Fitting a nanobody to GroES

A leucine on one strand of the co-chaperonin GroES sits at the heart of this site, touched by both the CDR1 and CDR2 loops of a designed nanobody. Around it, the target mixes hydrophobic and charged side chains.

The target sequence is: MNLRPLHDRVIVKRVENETKTASGIVIPDSAAEKPDQGEVLAVGPGKKNDKGELGAMAVKVGDRVLFGKYSGQTVKVDGDELLVMKEEDLFAVVEK

The starting nanobody is: EVQLVESGGGLVQAGGSLRLSCVASGITIKNNILAWYRQPPGNERDWVATIYRKLPFYADSVKGRFTVSRDNAKNTLYLQMNSLEPEDTATYYCWDSKNEIWGQGTLVTVSS

In silico complex, binder last:
């Protein structure tokens, strides 16, 4: 099954949150409370405005992104769990 | 040493085909999120295709014409480019998300 994101949709693979420091700092809340992270696998062409022009997408493939634990729709493809999300569901891009 | 090396670029007429290769050294690419990007002359680097395990993803501009694939035994990523158009002219780069490394690029020129 091949997925192509439509409009402003993005396809994301969840990644493990960064958890440890040299000082042994514990994750401040339960792990279930903090935002999830993912890596962007594919980005839709954007949403058309009223003039039919495509809006630019704020994220690109390879970006590490933060989003809410329950955001998007989970799709299982050939044993892999992927998320289909709207751009607006993403909180931030983790910058290097 | 850790590196990605692209090859297979060249000059081709519109309607033609090319197959790009990206050989990984010093790392294994099995199960990594791997991508092809391209940078047209004087423009920003654009995403072309991604492969994650067996799952390919394509930019709208190349769907139906390009095929991304991976040979884990050869530690190599491929891009089969068919029905090439002049707007496909660019330097093509491979990228490995896990190790966060780029290849050096291979130039593809499509003449009309």
């Amino acid at each position: 099954m091949n997925l192509r994101p439509l409009h402003d949709r993005v396809i994301v693979k969840r990644v493990e949150n960064e958890t440890k420091t040299a000082s042994g700092i514990v994750i401040p809340d339960s792990a279930a409370e903090k935002p999830d992270q993912g890596e962007v696998l594919a980005v839709g062409p954007g949403k058309k405005n009223d003039k039919g022009e495509l809006g630019a997408m704020a994220v690109k493939v390879g970006d590490r992104v933060l989003f809410g634990k329950y955001s998007g729709q989970t799709v299982k493809v050939d044993g892999d769990e992927l998320l289909v999300m709207k751009e607006e569901d993403l909180f931030a891009v983790v910058e290097k | 040493e850790v590196q990605l090396v692209e090859s297979g670029g060249g000059l081709v007429q519109a309607g033609g085909s090319l197959r790009l290769s990206c050989v990984a050294s010093g790392i294994t690419i099995k199960n990594n999120i791997l991508a092809w990007y391209r940078q047209p002359p004087g423009n920003e680097r654009d995403w072309v295709a991604t492969i994650y395990r067996k799952l390919p993803f394509y930019a709208d501009s190349v769907k139906g014409r390009f095929t991304v694939s991976r040979d884990n035994a050869k530690n190599t990523l491929y891009l089969q480019m068919n029905s090439l158009e002049p707007e496909d002219t660019a330097t093509y780069y491979c990228w490995d998300s896990k190790n966060e490394i780029w290849g050096q690029g291979t130039l593809v020129t499509v003449s009309s």

Numbering runs sequentially along each chain and follows no antibody scheme. All structures and outcomes here are computed, not measured in experiments. Each variant is made from, and compared with, the running best.

The binder with Y52W and L55H, both in CDR2, is predicted to outbind the starting design by a wide margin. Trp52 keeps the tyrosine's contacts with target Lys13 and Leu41, the central leucine, and its larger ring also reaches Asp80 and Leu82. His55 still touches target Val77 but trades Asp78 for a hydrogen bond to Asp80, which leucine's side chain cannot make. Binder Asp60 also picks up target Pro45. Either mutation could drive the gain, and both carry forward.

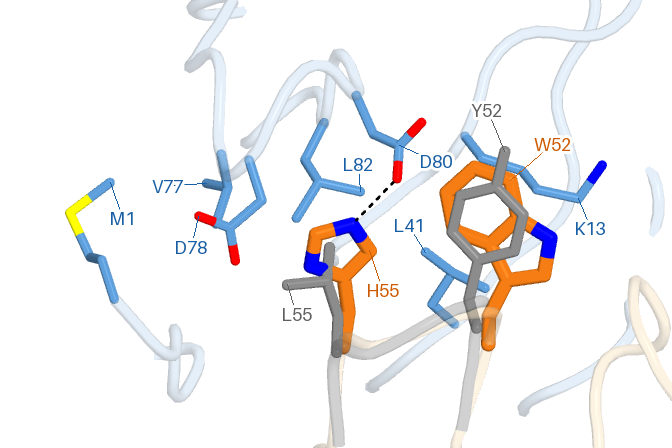
Y52W and L55H near target Leu41, Val77, Asp80 and Leu82, with old side chains gray, new ones orange and target residues blue. In every panel, a dashed line is a polar contact in that particular model; the text counts only contacts that most of the models share.

The F57Y and S97F variant is modelled to engage the target far less strongly than the running best. In CDR2, Phe57 rests against target Leu3, Ile11, Leu41 and Ala42, while Ser97 in CDR3 only grazes Glu39 and Gly62. The variant cannot be placed reliably. A hydroxyl may suit that greasy patch poorly, but the new ring at 97 could also be responsible.

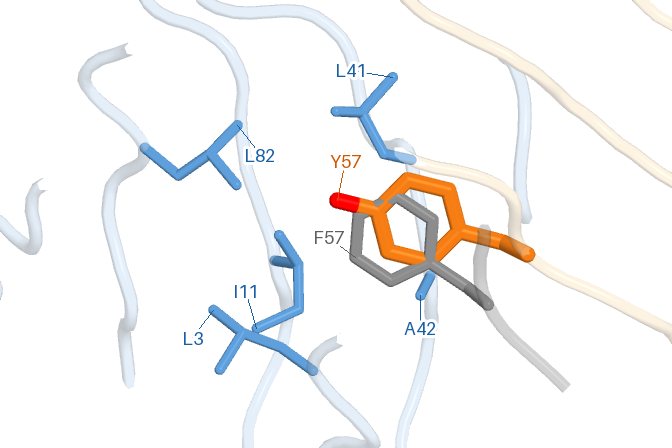
F57Y among target Leu3, Ile11, Leu41 and Ala42.

Here's the takeaway for R53Y with H55E: predicted binding deteriorates sharply. Both CDR2 positions previously held target Asp80, Arg53 through a salt bridge and His55 through a hydrogen bond. The new arrangement is uncertain, but removing a positive charge and adding a negative one beside an aspartate is a plausible cause.

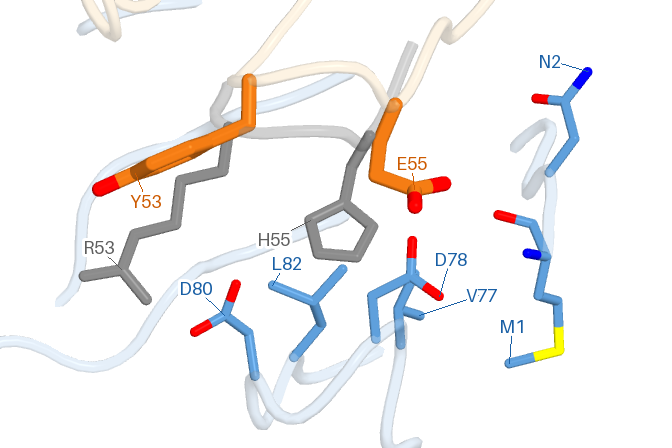
R53Y and H55E near target Val77, Asp78 and Asp80.

Next come H55L, S97G and E100K, and computed affinity worsens. Leu55 touches target Asp78 and Asp80 without the hydrogen bond, and Gly97 makes scant contact. In CDR3, Lys100 replaces a salt bridge to target Lys96 with a hydrogen bond to the Gly62 backbone. Binder Pro56, Asp60 and Trp95 lose contacts too, so no single mutation can take the blame.

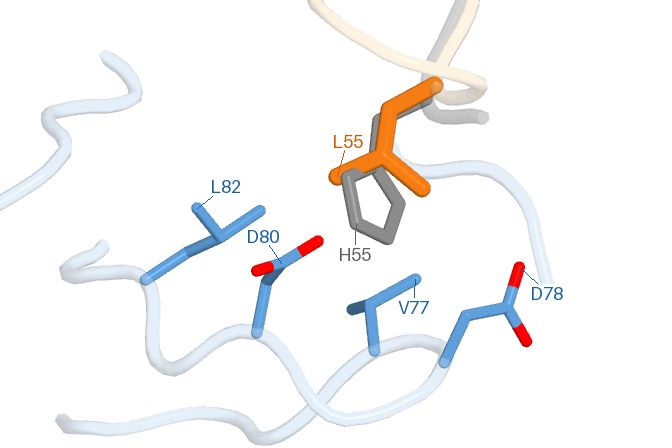
H55L beside target Val77, Asp78 and Asp80.

Once I33R and F57L are introduced, the nanobody is predicted to be a much weaker binder, with no dependable placement. Ile33 in CDR1 lies against target Lys13, Glu39 and Leu41, where a long, charged arginine may fit badly. Leucine at 57 stays hydrophobic but may cover less of the patch than phenylalanine does.

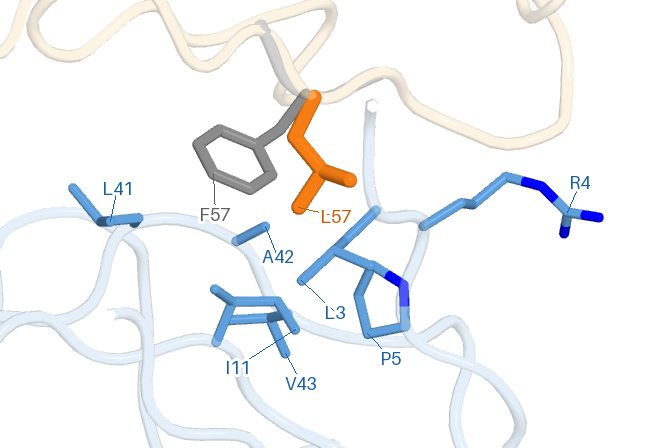
F57L laid onto the earlier design's pose, near target Leu3, Ile11, Leu41 and Ala42.

Expected affinity for H55K, F57V and W95Q is severely compromised. These replace the histidine bonded to target Asp80, the ring on the hydrophobic patch, and a CDR3 tryptophan lying against target Val61 and Gly62. Lost aromatic packing is a reasonable guess, though there is no trustworthy structure to check it against.

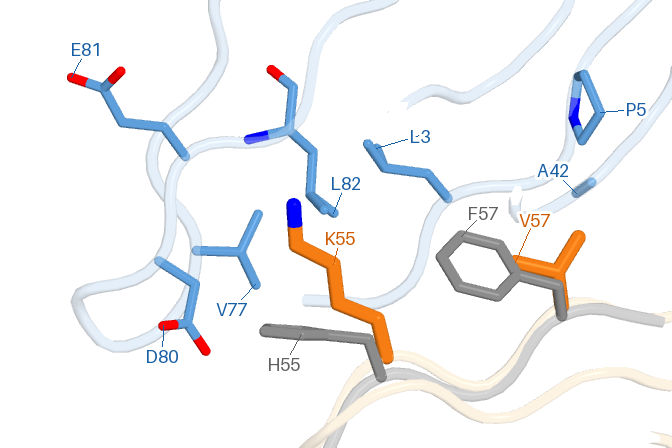
H55K and F57V laid onto the earlier design's pose, near target Leu3, Ala42, Val77 and Asp80.

The binder with S97R alone is predicted to outbind the running best. Where serine hardly reaches the target, arginine forms a salt bridge with Glu39 and a hydrogen bond to the Gly62 backbone. It also comes close to the positive charge of target Arg64, but the new bonds apparently outweigh any repulsion. The mutation is kept.

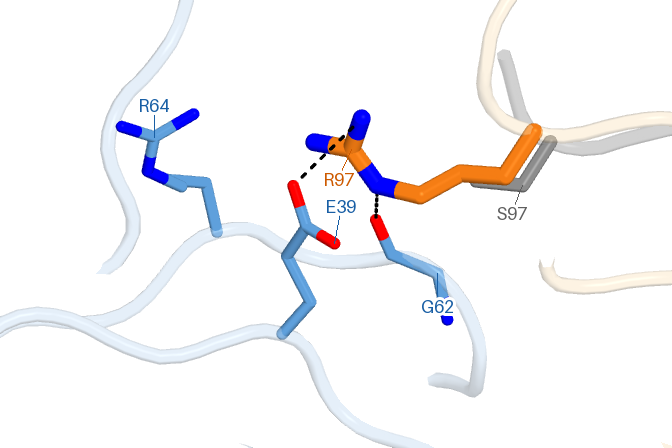
S97R with target Glu39, Gly62 and Arg64.

The H55Y, P56T and R97N variant is computed to engage the target far less strongly than the running best, and its position is unresolved. It gives up the histidine at target Asp80, a CDR2 proline touching Asn2, and the charge paired with Glu39. Losing proline may also loosen the loop.

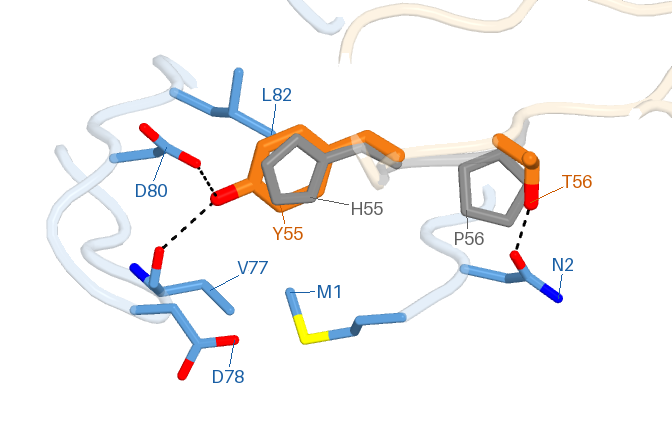
H55Y and P56T near target Asn2, Val77 and Asp80.

For L34V, Y58S and N99Y, the takeaway is that predicted binding improves. Positions 34 in CDR1 and 99 in CDR3 have no lasting contact with the target before or after, and 58 in CDR2 only brushes Arg4 either way. Binder Trp47, in the framework, gains contact with target Val43, perhaps through a subtle shift, but the contacts do not really explain the result. All three mutations carry forward.

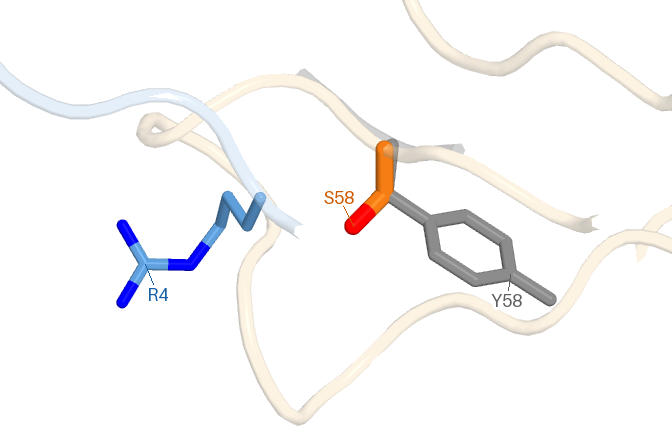
Y58S beside target Arg4.

With R53H and R97I, modelled affinity worsens greatly. His53 still hydrogen-bonds to target Asp80, but the salt bridge is gone. Ile97 touches target Gly62 without bonding to its backbone or pairing with Glu39. Staying in contact seems a poor substitute for matching these acidic residues with positive charge.

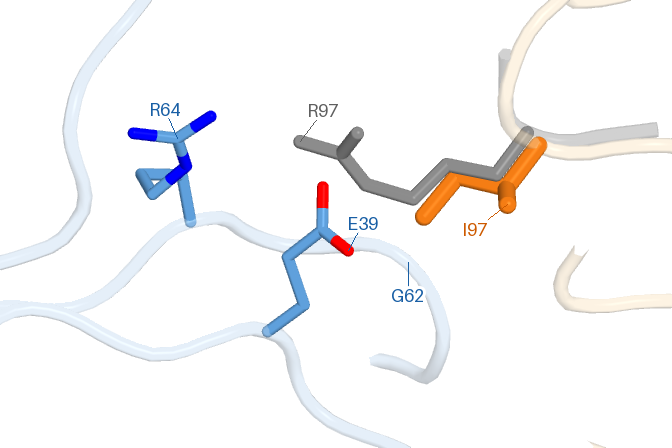
R97I with target Glu39, Gly62 and Arg64.

Once R97W and E100Y go in, the nanobody is expected to bind far more weakly. No reliable complex emerges, but neither neutral ring can form the salt bridge it replaces, to target Glu39 and Lys96 respectively. That probably deprives CDR3 of much of its grip.

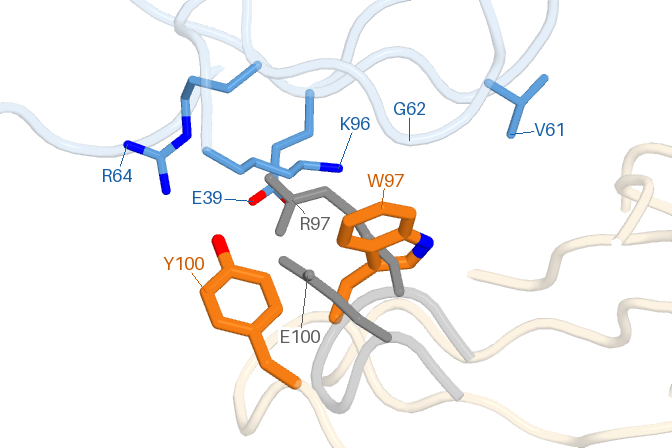
R97W and E100Y near target Glu39, Gly62 and Lys96.

Predicted affinity for R53Y on its own is compromised. The salt bridge to target Asp80 gives way to a glancing touch from tyrosine. This isolates the cost of replacing Arg53 and suggests that its charge matters even with His55 left in place.

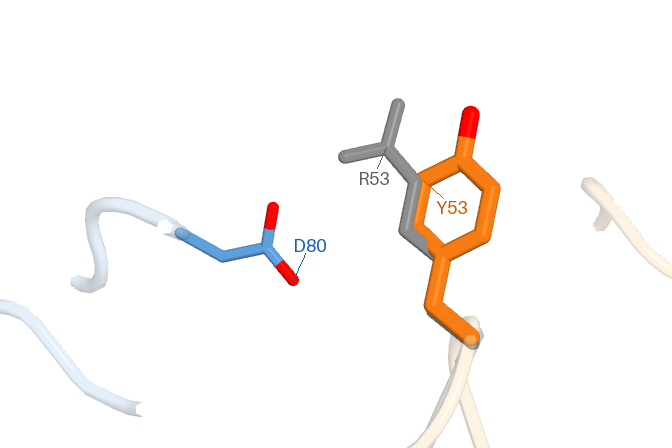
R53Y beside target Asp80.

The binder with T50A, P56W and F57L is predicted to fall far short of the running best, and how it would sit is unclear. Thr50 in CDR2 touches target Leu41 and Val61 and hydrogen-bonds to the Leu41 backbone, and alanine lacks its hydroxyl. The other mutations replace the proline at target Asn2 and shrink the side chain on the hydrophobic patch. Any of the three could contribute.

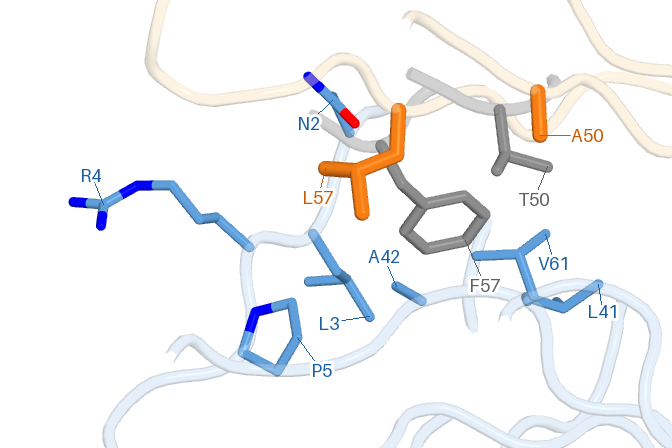
T50A and F57L near target Leu3, Leu41, Ala42 and Val61.

The S58T variant is modelled to engage the target about as strongly as the running best. Both side chains merely skim target Arg4, so the extra methyl group appears to have little to do. Ser58 stays.

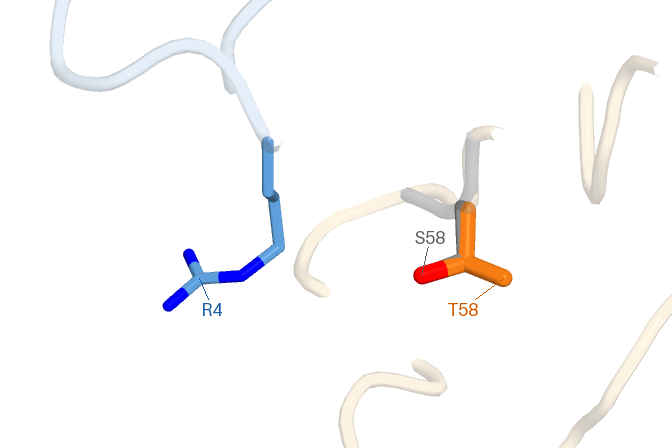
S58T beside target Arg4.

The takeaway for I33W, R53F and P56R is that computed binding deteriorates badly, leaving no convincing fit. Tryptophan may crowd the space by target Leu41, phenylalanine cannot form a salt bridge with Asp80, and arginine replaces a rigid proline beside Asn2. Their effects cannot be separated.

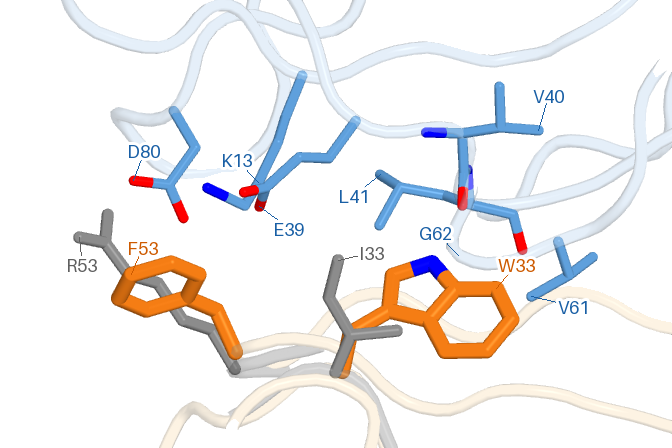
I33W and R53F laid onto the earlier design's pose, near target Lys13, Glu39, Leu41 and Asp80.

With R97F alone, predicted affinity worsens greatly. Phenylalanine lies against target Val61 and Gly62 but loses the Glu39 salt bridge and the Gly62 backbone bond. The damage spreads: binder Tyr37 loses its hydrogen bond to the target's Val61 backbone, while binder Trp47 and Thr50 lose packing against Val43 and Leu41, respectively. Arg97 may therefore help seat the wider interface.

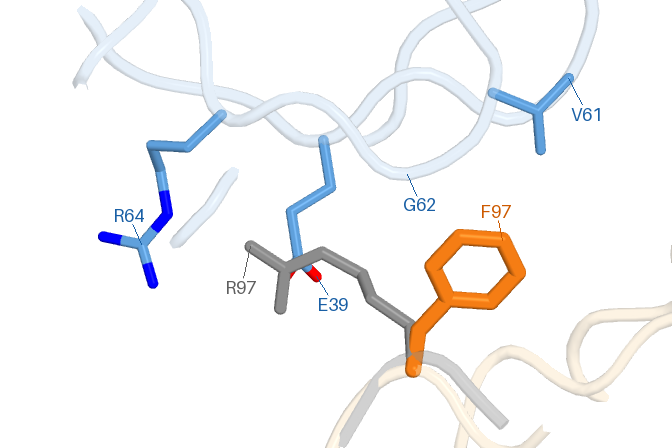
R97F with target Glu39, Val61, Gly62 and Arg64.

The best design overall carries L34V, Y52W, L55H, Y58S, S97R and N99Y. It is predicted to bind far better than the starting nanobody, and its interface is modelled with confidence.

Its sequence is: EVQLVESGGGLVQAGGSLRLSCVASGITIKNNIVAWYRQPPGNERDWVATIWRKHPFSADSVKGRFTVSRDNAKNTLYLQMNSLEPEDTATYYCWDRKYEIWGQGTLVTVSS

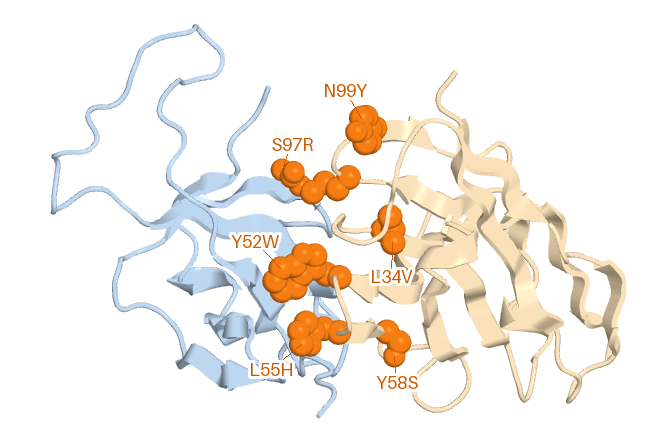
The final complex, with the target pale blue, the binder pale orange and side chains that differ from the start as orange spheres.

On this face of GroES, the predictions favor a hydrophobic center flanked by matched charges. Binder Ile33, Trp52 and Phe57 gather around target Leu41, with Trp47 nearby, while Thr50 and Tyr37 hydrogen-bond to the target's backbone. The clearest preferences, backed by single mutations, are arginine at 97 for target Glu39 and arginine at 53 for target Asp80. A hydrogen-bonding histidine at 55 and a glutamate at 100, facing target Lys96, also appear favored, though they change only alongside other positions. Position 58 accepts serine or threonine.

The predictions argue against trading either arginine for an aromatic ring. They also counsel against disturbing Phe57, Ile33 or Pro56: every variant that does so fares far worse, although each carries other mutations that may share the blame.